Target: DUF2249 domain-containing protein from Pseudomonadota: MNNSHPHILLDVRGLEAPEPLERVLDALAVLPLGQRLCMLIDREPHPLYGILDNNHFQYQVATLPDHRYQILIWHKD

Starting nanobody, numbered sequentially along the chain: QVQLQESGGGLVQAGGSLRLSCAASGSTRDIVASTWYRQAPGKQREWVATMTSDGIPEYASSVEGRFTLSRDNAKNTVYLQMNSLKPEDTAVYYCNLKSLTRKYWGQGTQVTVSS

Predicted complex (target, then binder):
């Protein structure tokens, strides 16, 4: 977790569609300004990036070992 | 505000086809995902298919290869083409549109597949 900001952990690894998308949308709906959502997922969530861009979020993608992805998401200032 | 109306359900023989429509009234600019669910009597609501704003659909394994989700932006309508229907597809089908802050539901359309 980032020590300078609280991270909200969303671990959707092992979940089948549509659960990862539904859960991240629910989490984004309540994500406070100044906080980061850390999503862990088993495949790169390509459909999510357009949603984030169009709805004023910023994000960082990290590729982890064993086909894991970490997506950090926060409100764009 | 978005209001949804499903249509296109009915009675069909096994192996037949139906095309469901979900017409939206009002602005859908903020919609990020369009989803079909279904619910058979006595069962929990089941996910069928979802299309995000990028236009790429995903399907439940039980319907993949038989159902096709598409969108007509000019008519503000989402379609579910259902081919090779089975009695197990009998359910009320619900259209769901999501924005980041709101979820919109139709009242459902009945699909009955006879053997």
């Amino acid at each position: 977790m980032n020590n300078s900001h609280p991270h909200i952990l969303l671990d959707v690894r092992g979940l089948e569609a549509p659960e990862p998308l539904e859960r991240v949308l629910d989490a984004l709906a309540v994500l406070p300004l100044g906080q980061r959502l850390c999503m862990l997922i088993d495949r790169e969530p390509h459909p999510l990036y357009g949603i984030l861009d169009n709805n004023h979020f910023q994000y960082q993608v990290a590729t982890l070992p064993d086909h894991r992805y970490q997506i950090l998401i926060w409100h764009k200032d | 505000q978005v209001q949804l109306q499903e249509s296109g359900g009915g009675l069909v023989q096994a192996g037949g086809s139906l095309r469901l429509s979900c017409a939206a009234s009002g602005s859908t600019r903020d919609i990020v995902a369009s989803t079909w669910y279904r619910q058979a009597p006595g069962k929990q609501r089941e996910w069928v298919a979802t299309m995000t704003s990028d236009g790429i659909p995903e399907y439940a394994s039980s319907v993949e290869g038989r159902f096709t989700l598409s969108r007509d932006n000019a008519k503000n309508t989402v379609y579910l083409q259902m081919n090779s229907l089975k009695p197990e597809d009998t359910a009320v089908y619900y259209c769901n549109l999501k924005s980041l802050t709101r979820k919109y539901w139709g009242q459902g359309t009945q699909v009955t597949v006879s053997s």

All structures and binding effects described here were computed, and none was measured.

## Variant 1: I56V and K103H

With I56V and K103H, the nanobody was expected to bind far more weakly than the template, which was the starting design. In CDR2, Ile56 had made no steady target contact, whereas Lys103 in CDR3 had formed a salt bridge with the target's Asp26. Losing that charge pair was a plausible cause, but the variant had no reliable pose to inspect.

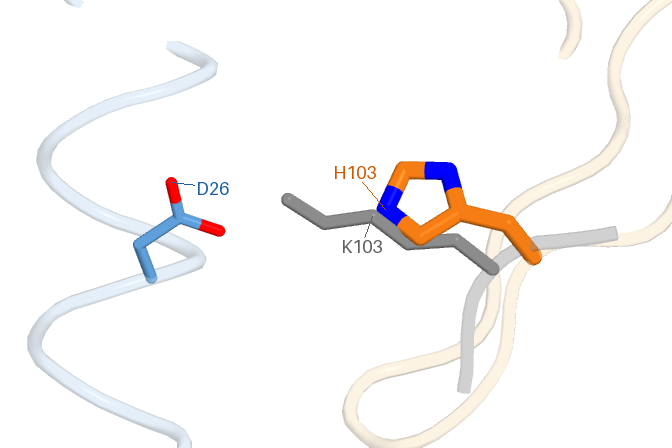
K103H near the target's Asp26, with the old side chain gray, the new one orange and target residues blue. In every panel, a dashed line is a polar contact in that particular model; the text counts only contacts that most of the models share.

## Variant 2: K98L and L100Q

After K98L and L100Q, the modelled binder held the target much more loosely than the template did. Both mutations lay in CDR3, where Lys98 had grazed the target's Glu22 and Leu25, and Leu100 had rested against its Leu28, Asn55 and Phe57. No dependable pose emerged. Removing a charge near an acid and putting polar glutamine on a largely hydrophobic patch could both have hurt.

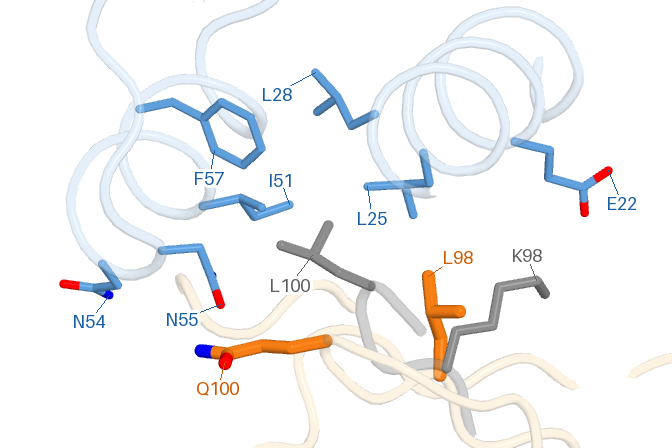
L100Q and K98L laid onto the earlier pose, near target residues including Glu22, Leu25, Leu28 and Phe57.

## Variant 3: D54I and K98V

Predicted affinity following D54I and K98V turned out far lower than the template's. Asp54 in CDR2 had leaned on the target's Pro47, and Lys98 had sat at the edge of its Glu22. Two charged residues became branched hydrophobic ones, and with the binding geometry uncertain, their effects could not be separated.

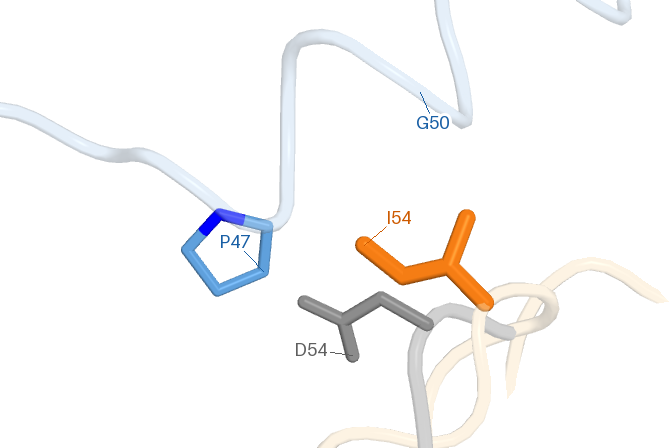
D54I beside the target's Pro47 and Gly50.

## Variant 4: T52S and D54E

Together, T52S and D54E made the binder worse than the template in the prediction. Thr52 in CDR2 had touched the target's Leu21, Pro47 and Ile51; serine, a methyl group smaller, lost Leu21. The longer Glu54 left Pro47 to lie against Gly50 and hydrogen-bond to its backbone. The binder's Leu100 also slipped off Leu28. The new hydrogen bond apparently did not repay the lost packing.

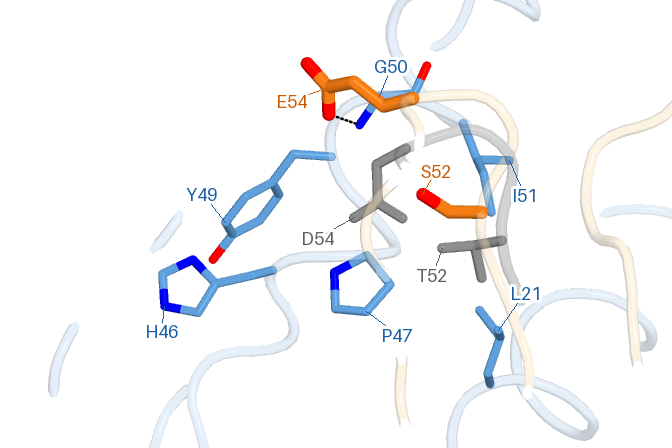
T52S and D54E with the target's Leu21, Pro47, Gly50, Ile51 and neighbours.

## Variant 5: K103H

K103H alone was likely a large setback for predicted binding. Histidine, shorter than lysine and mostly neutral, only brushed the target's Asp26. The binder's Lys98 took up a salt bridge to that acid and settled against Leu25, while Leu100 lost Leu28. This template seemed to depend on the charge at 103, for which Lys98 did not make up.

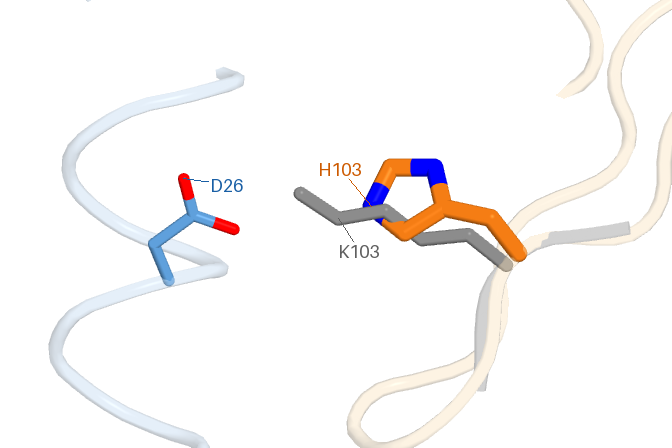
K103H next to the target's Asp26.

## Variant 6: V32I and K103T

On the predictions, I rated V32I with K103T a heavy loser against the template. Val32 in CDR1 had nestled against the target's Leu25 and Ile51. Isoleucine added bulk there, while threonine removed the charge that had paired with Asp26. The complex could not be modelled with confidence, leaving either mutation a possible cause.

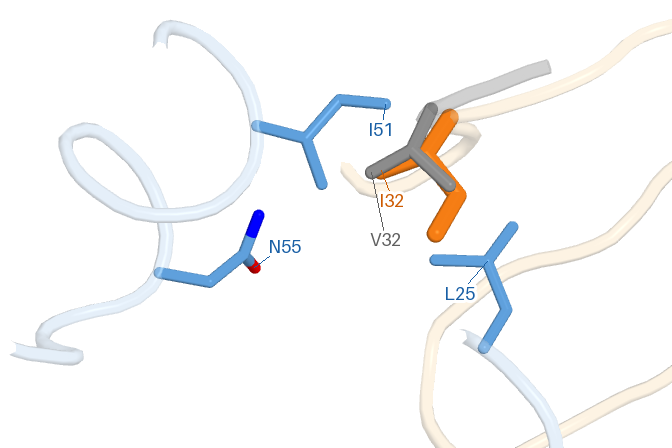
V32I among the target's Leu25, Ile51 and Asn55.

## Variant 7: A33V

The A33V variant was expected to bind about as tightly as the template. In CDR1, Ala33 had hardly reached the target's Leu25, and the larger valine made proper contact with it. Meanwhile, the binder's Leu100 lost Leu28, so one hydrophobic contact may have offset another. The mutation was not kept.

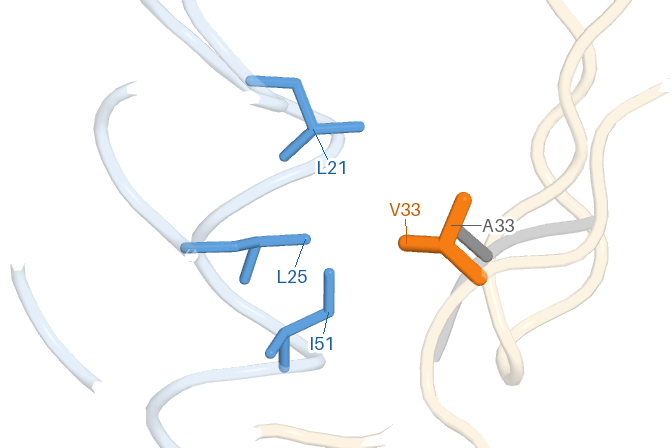
A33V facing the target's Leu21, Leu25 and Ile51.

## Variant 8: I56V

After I56V, the modelled binder held on about as firmly as the template. Neither isoleucine nor valine kept a steady target contact, so trimming one carbon had little to disturb. This pointed to K103H as the main liability in variant 1. The template stayed unchanged.

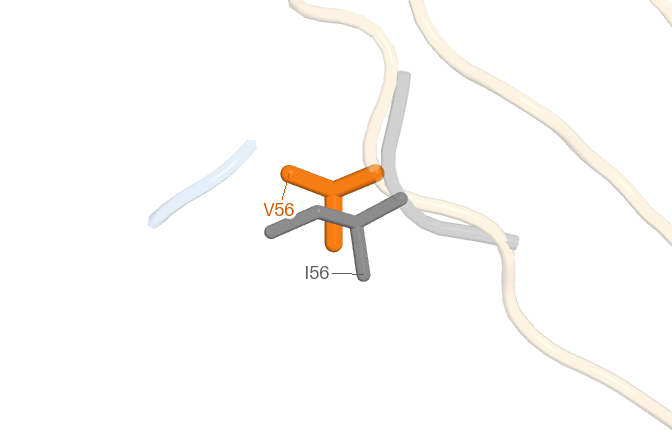
I56V, with no target residue close enough to be drawn.

## Variant 9: V32Y and K98Y

Computed affinity following V32Y and K98Y fell far below the template's. Tyrosines replaced the compact valine lying on the target's Leu25 and Ile51 and the flexible lysine near its Glu22. No trustworthy pose was found. Two large rings might have crowded the area around Leu25, and the positive charge at 98 was gone as well.

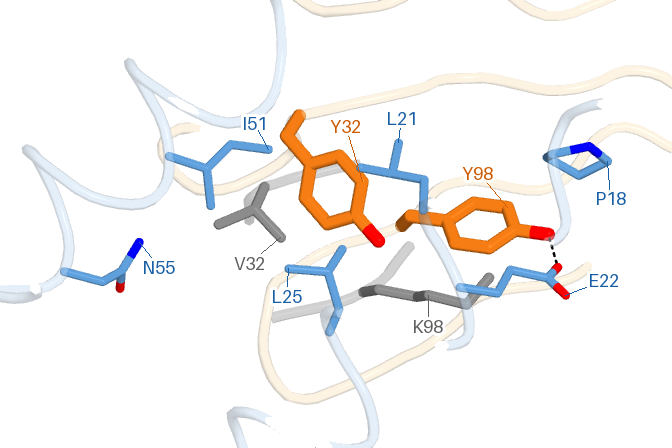
V32Y and K98Y near target residues including Leu21, Glu22, Leu25 and Ile51.

## Variant 10: V32I and K103N

V32I with K103N made predicted binding much worse than the template's. Asparagine was short and uncharged, unable to reproduce the salt bridge to the target's Asp26, and the placement of the binder was again uncertain. Because Lys103 was replaced both times it appeared, V32I could not be judged independently.

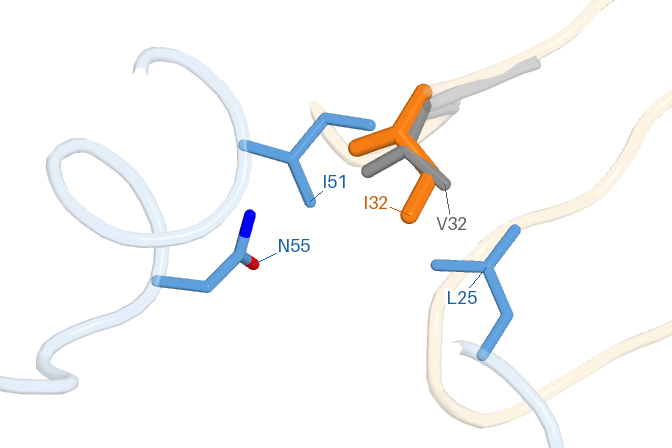
V32I laid onto the earlier pose, with the target's Leu25, Ile51 and Asn55.

## Variant 11: V32P and L100R

The combination of V32P and L100R was likely a severe setback relative to the template, and yielded no credible model of the complex. Proline could have distorted CDR1 where valine had met the target's Leu25 and Ile51. Arginine brought a charge to the spot where leucine had covered the nonpolar Leu28 and Phe57. Either might have disrupted binding.

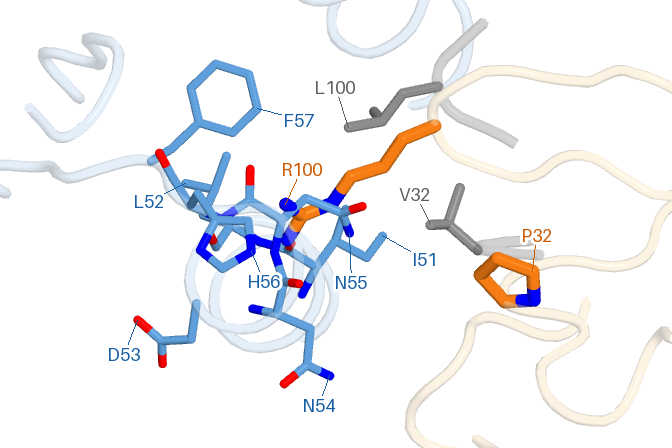
L100R and V32P laid onto the earlier pose, near target residues including Ile51, Asn55 and Phe57.

## Variant 12: K103Y

I counted K103Y a loser for predicted binding. Tyrosine still reached the target's Asp26, but through a hydrogen bond in place of a salt bridge. The drop from the template was milder than with histidine, suggesting that a neutral polar contact recovered part of what lysine had supplied.

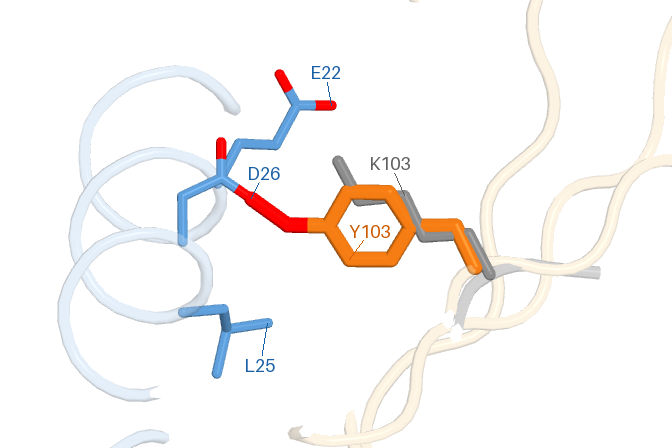
K103Y with the target's Glu22, Leu25 and Asp26.

## Variant 13: A33V and K98R

The variant carrying A33V and K98R was expected to bind far more tightly than the template. Where Lys98 had only skimmed the target, Arg98 formed salt bridges with both Glu22 and Asp26 and lay along Leu25. Its broad guanidinium group suited two acids spaced one helical turn apart. Val33 lightly touched the target's Leu21, Glu22, Leu25 and Ile51.

Elsewhere, the binder's Val32 lost Leu25, Leu100 lost Leu28, and framework Tyr37 gave up a hydrogen bond to Glu22. Since A33V alone had been neutral, arginine probably drove the gain, although the two might have cooperated. This variant became the template.

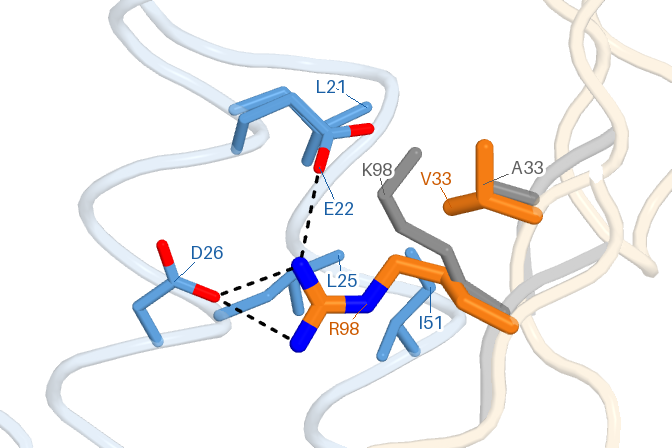
K98R and A33V with the target's Leu21, Glu22, Leu25, Asp26 and Ile51.

## Variant 14: P57K and K103H

After P57K and K103H, the modelled binder held the target more tightly than the new template did. Position 57 in CDR2 had no steady target contact as proline or lysine. His103 gave up the salt bridge to the target's Asp26 and merely grazed it and Glu22. With Arg98 now engaging both acids, Lys103 had perhaps become dispensable, but the contacts did not explain the gain. Both mutations entered the template.

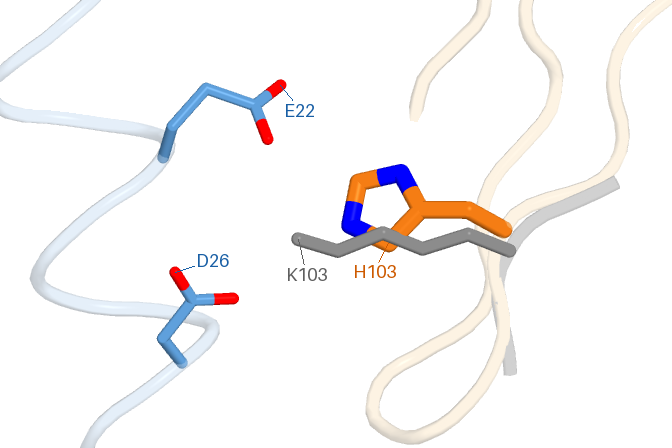
K103H near the target's Glu22 and Asp26.

## Variant 15: E58L and L100I

Predicted affinity following E58L and L100I was essentially unchanged from the template. In CDR2, Leu58 retained glutamate's contact with the target's Pro47 but lost its salt bridge to Arg43. Ile100 kept Asn55 and exchanged Phe57 for Leu28 and Ala29. Gains and losses may have cancelled, and neither mutation was retained.

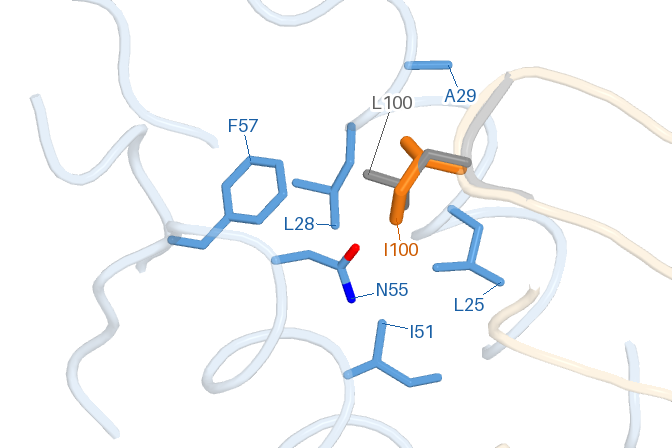
L100I among the target's Leu25, Leu28, Ala29, Ile51, Asn55 and Phe57.

## Variant 16: L100F

L100F made the binder better than the template in the prediction. Leucine had reached only the target's Asn55 and Phe57. Phenylalanine kept both and added Leu25, Leu28, Ala29 and Ile51, spanning two helices and a strand. The broad ring seemed to fill a hydrophobic site that leucine and isoleucine had only partly covered. The template now carried Phe100.

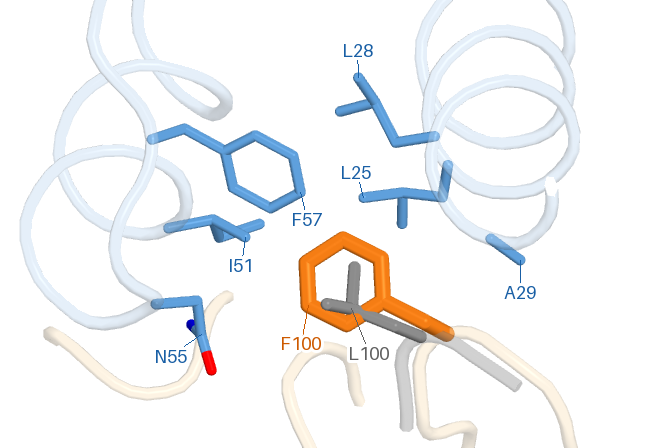
L100F surrounded by the target's Leu25, Leu28, Ala29, Ile51, Asn55 and Phe57.

## Variant 17: V33L and F100L

V33L with F100L was likely a step back from the template in modelled binding. Leu33 pressed more firmly on the target's Leu21 and Leu25 than valine had, and the binder's Thr101 picked up Ala29. However, Leu100 retreated to just Asn55 and Phe57, while the binder's Asp54 and Glu58 lost Gly50 and Pro47, respectively. Given variant 16, removing the ring was the probable cause.

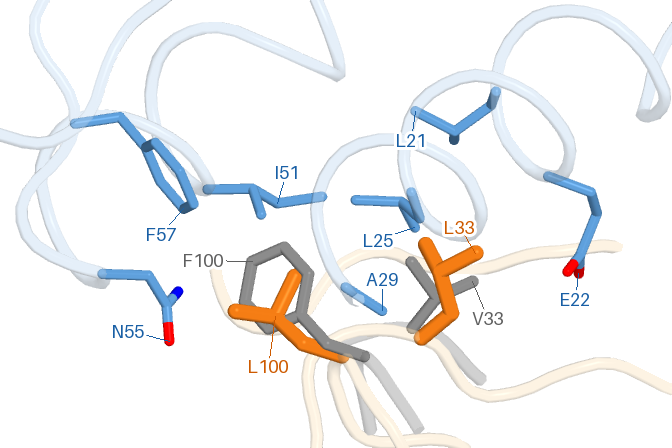
F100L and V33L with target residues including Leu21, Leu25, Ala29, Asn55 and Phe57.

## Variant 18: D54V and R98K

I judged D54V with R98K a heavy loser against the template in predicted binding. Val54 touched the target's Gly50 just as aspartate had. Lys98 kept Leu25 and the salt bridge to Asp26, but lost arginine's salt bridge and backbone hydrogen bond to Glu22. The binder's Tyr37 regained its hydrogen bond to that acid. The contacts implicated R98K, although a cost from D54V could not be excluded.

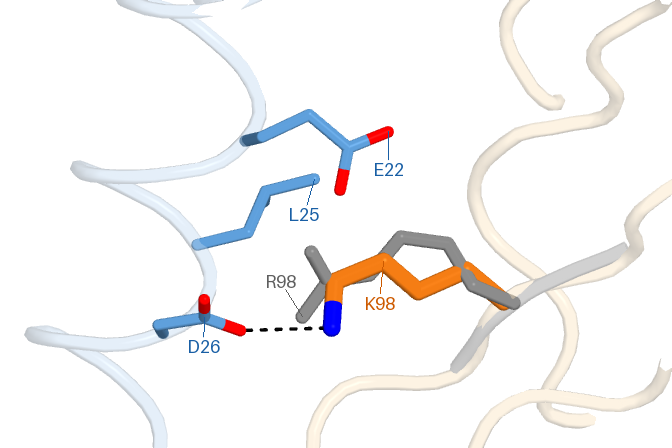
R98K opposite the target's Glu22, Leu25 and Asp26.

## What the predictions favored

The best design was variant 16, which carried A33V, P57K, K98R, L100F and K103H. It had a confidently modelled interface and was predicted to bind far better than the starting nanobody.

Final sequence: QVQLQESGGGLVQAGGSLRLSCAASGSTRDIVVSTWYRQAPGKQREWVATMTSDGIKEYASSVEGRFTLSRDNAKNTVYLQMNSLKPEDTAVYYCNLRSFTRHYWGQGTQVTVSS

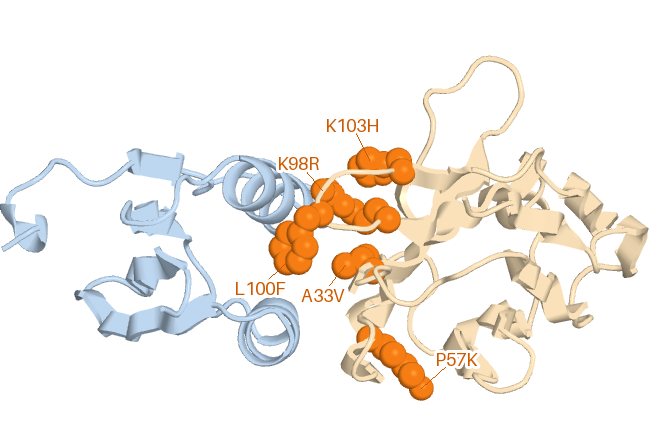
The final complex, with the target pale blue, the binder pale orange and side chains differing from the start as orange spheres.

Against this target, the predictions favored two CDR3 anchors: arginine at 98, bridging the target's Glu22 and Asp26, and phenylalanine at 100, filling the mostly hydrophobic site bounded by Leu25, Leu28, Ala29, Ile51, Asn55 and Phe57. Around them, the binder's compact Val32 and Thr52 met Ile51, residues 52, 56 and 58 covered Pro47, Asp54 lay against Gly50, and framework Trp47 rested on Ala17 and Pro18.

The predictions argued against removing the charge at 103 unless Arg98 was present. They also disfavored variants with uncharged residues at 98, polar or charged residues at 100, or replacements for Val32, though all of these came in paired mutations. Above all, they favored a long, positively charged side chain that reached both target acids, beside an aromatic ring that covered the neighbouring hydrophobic site.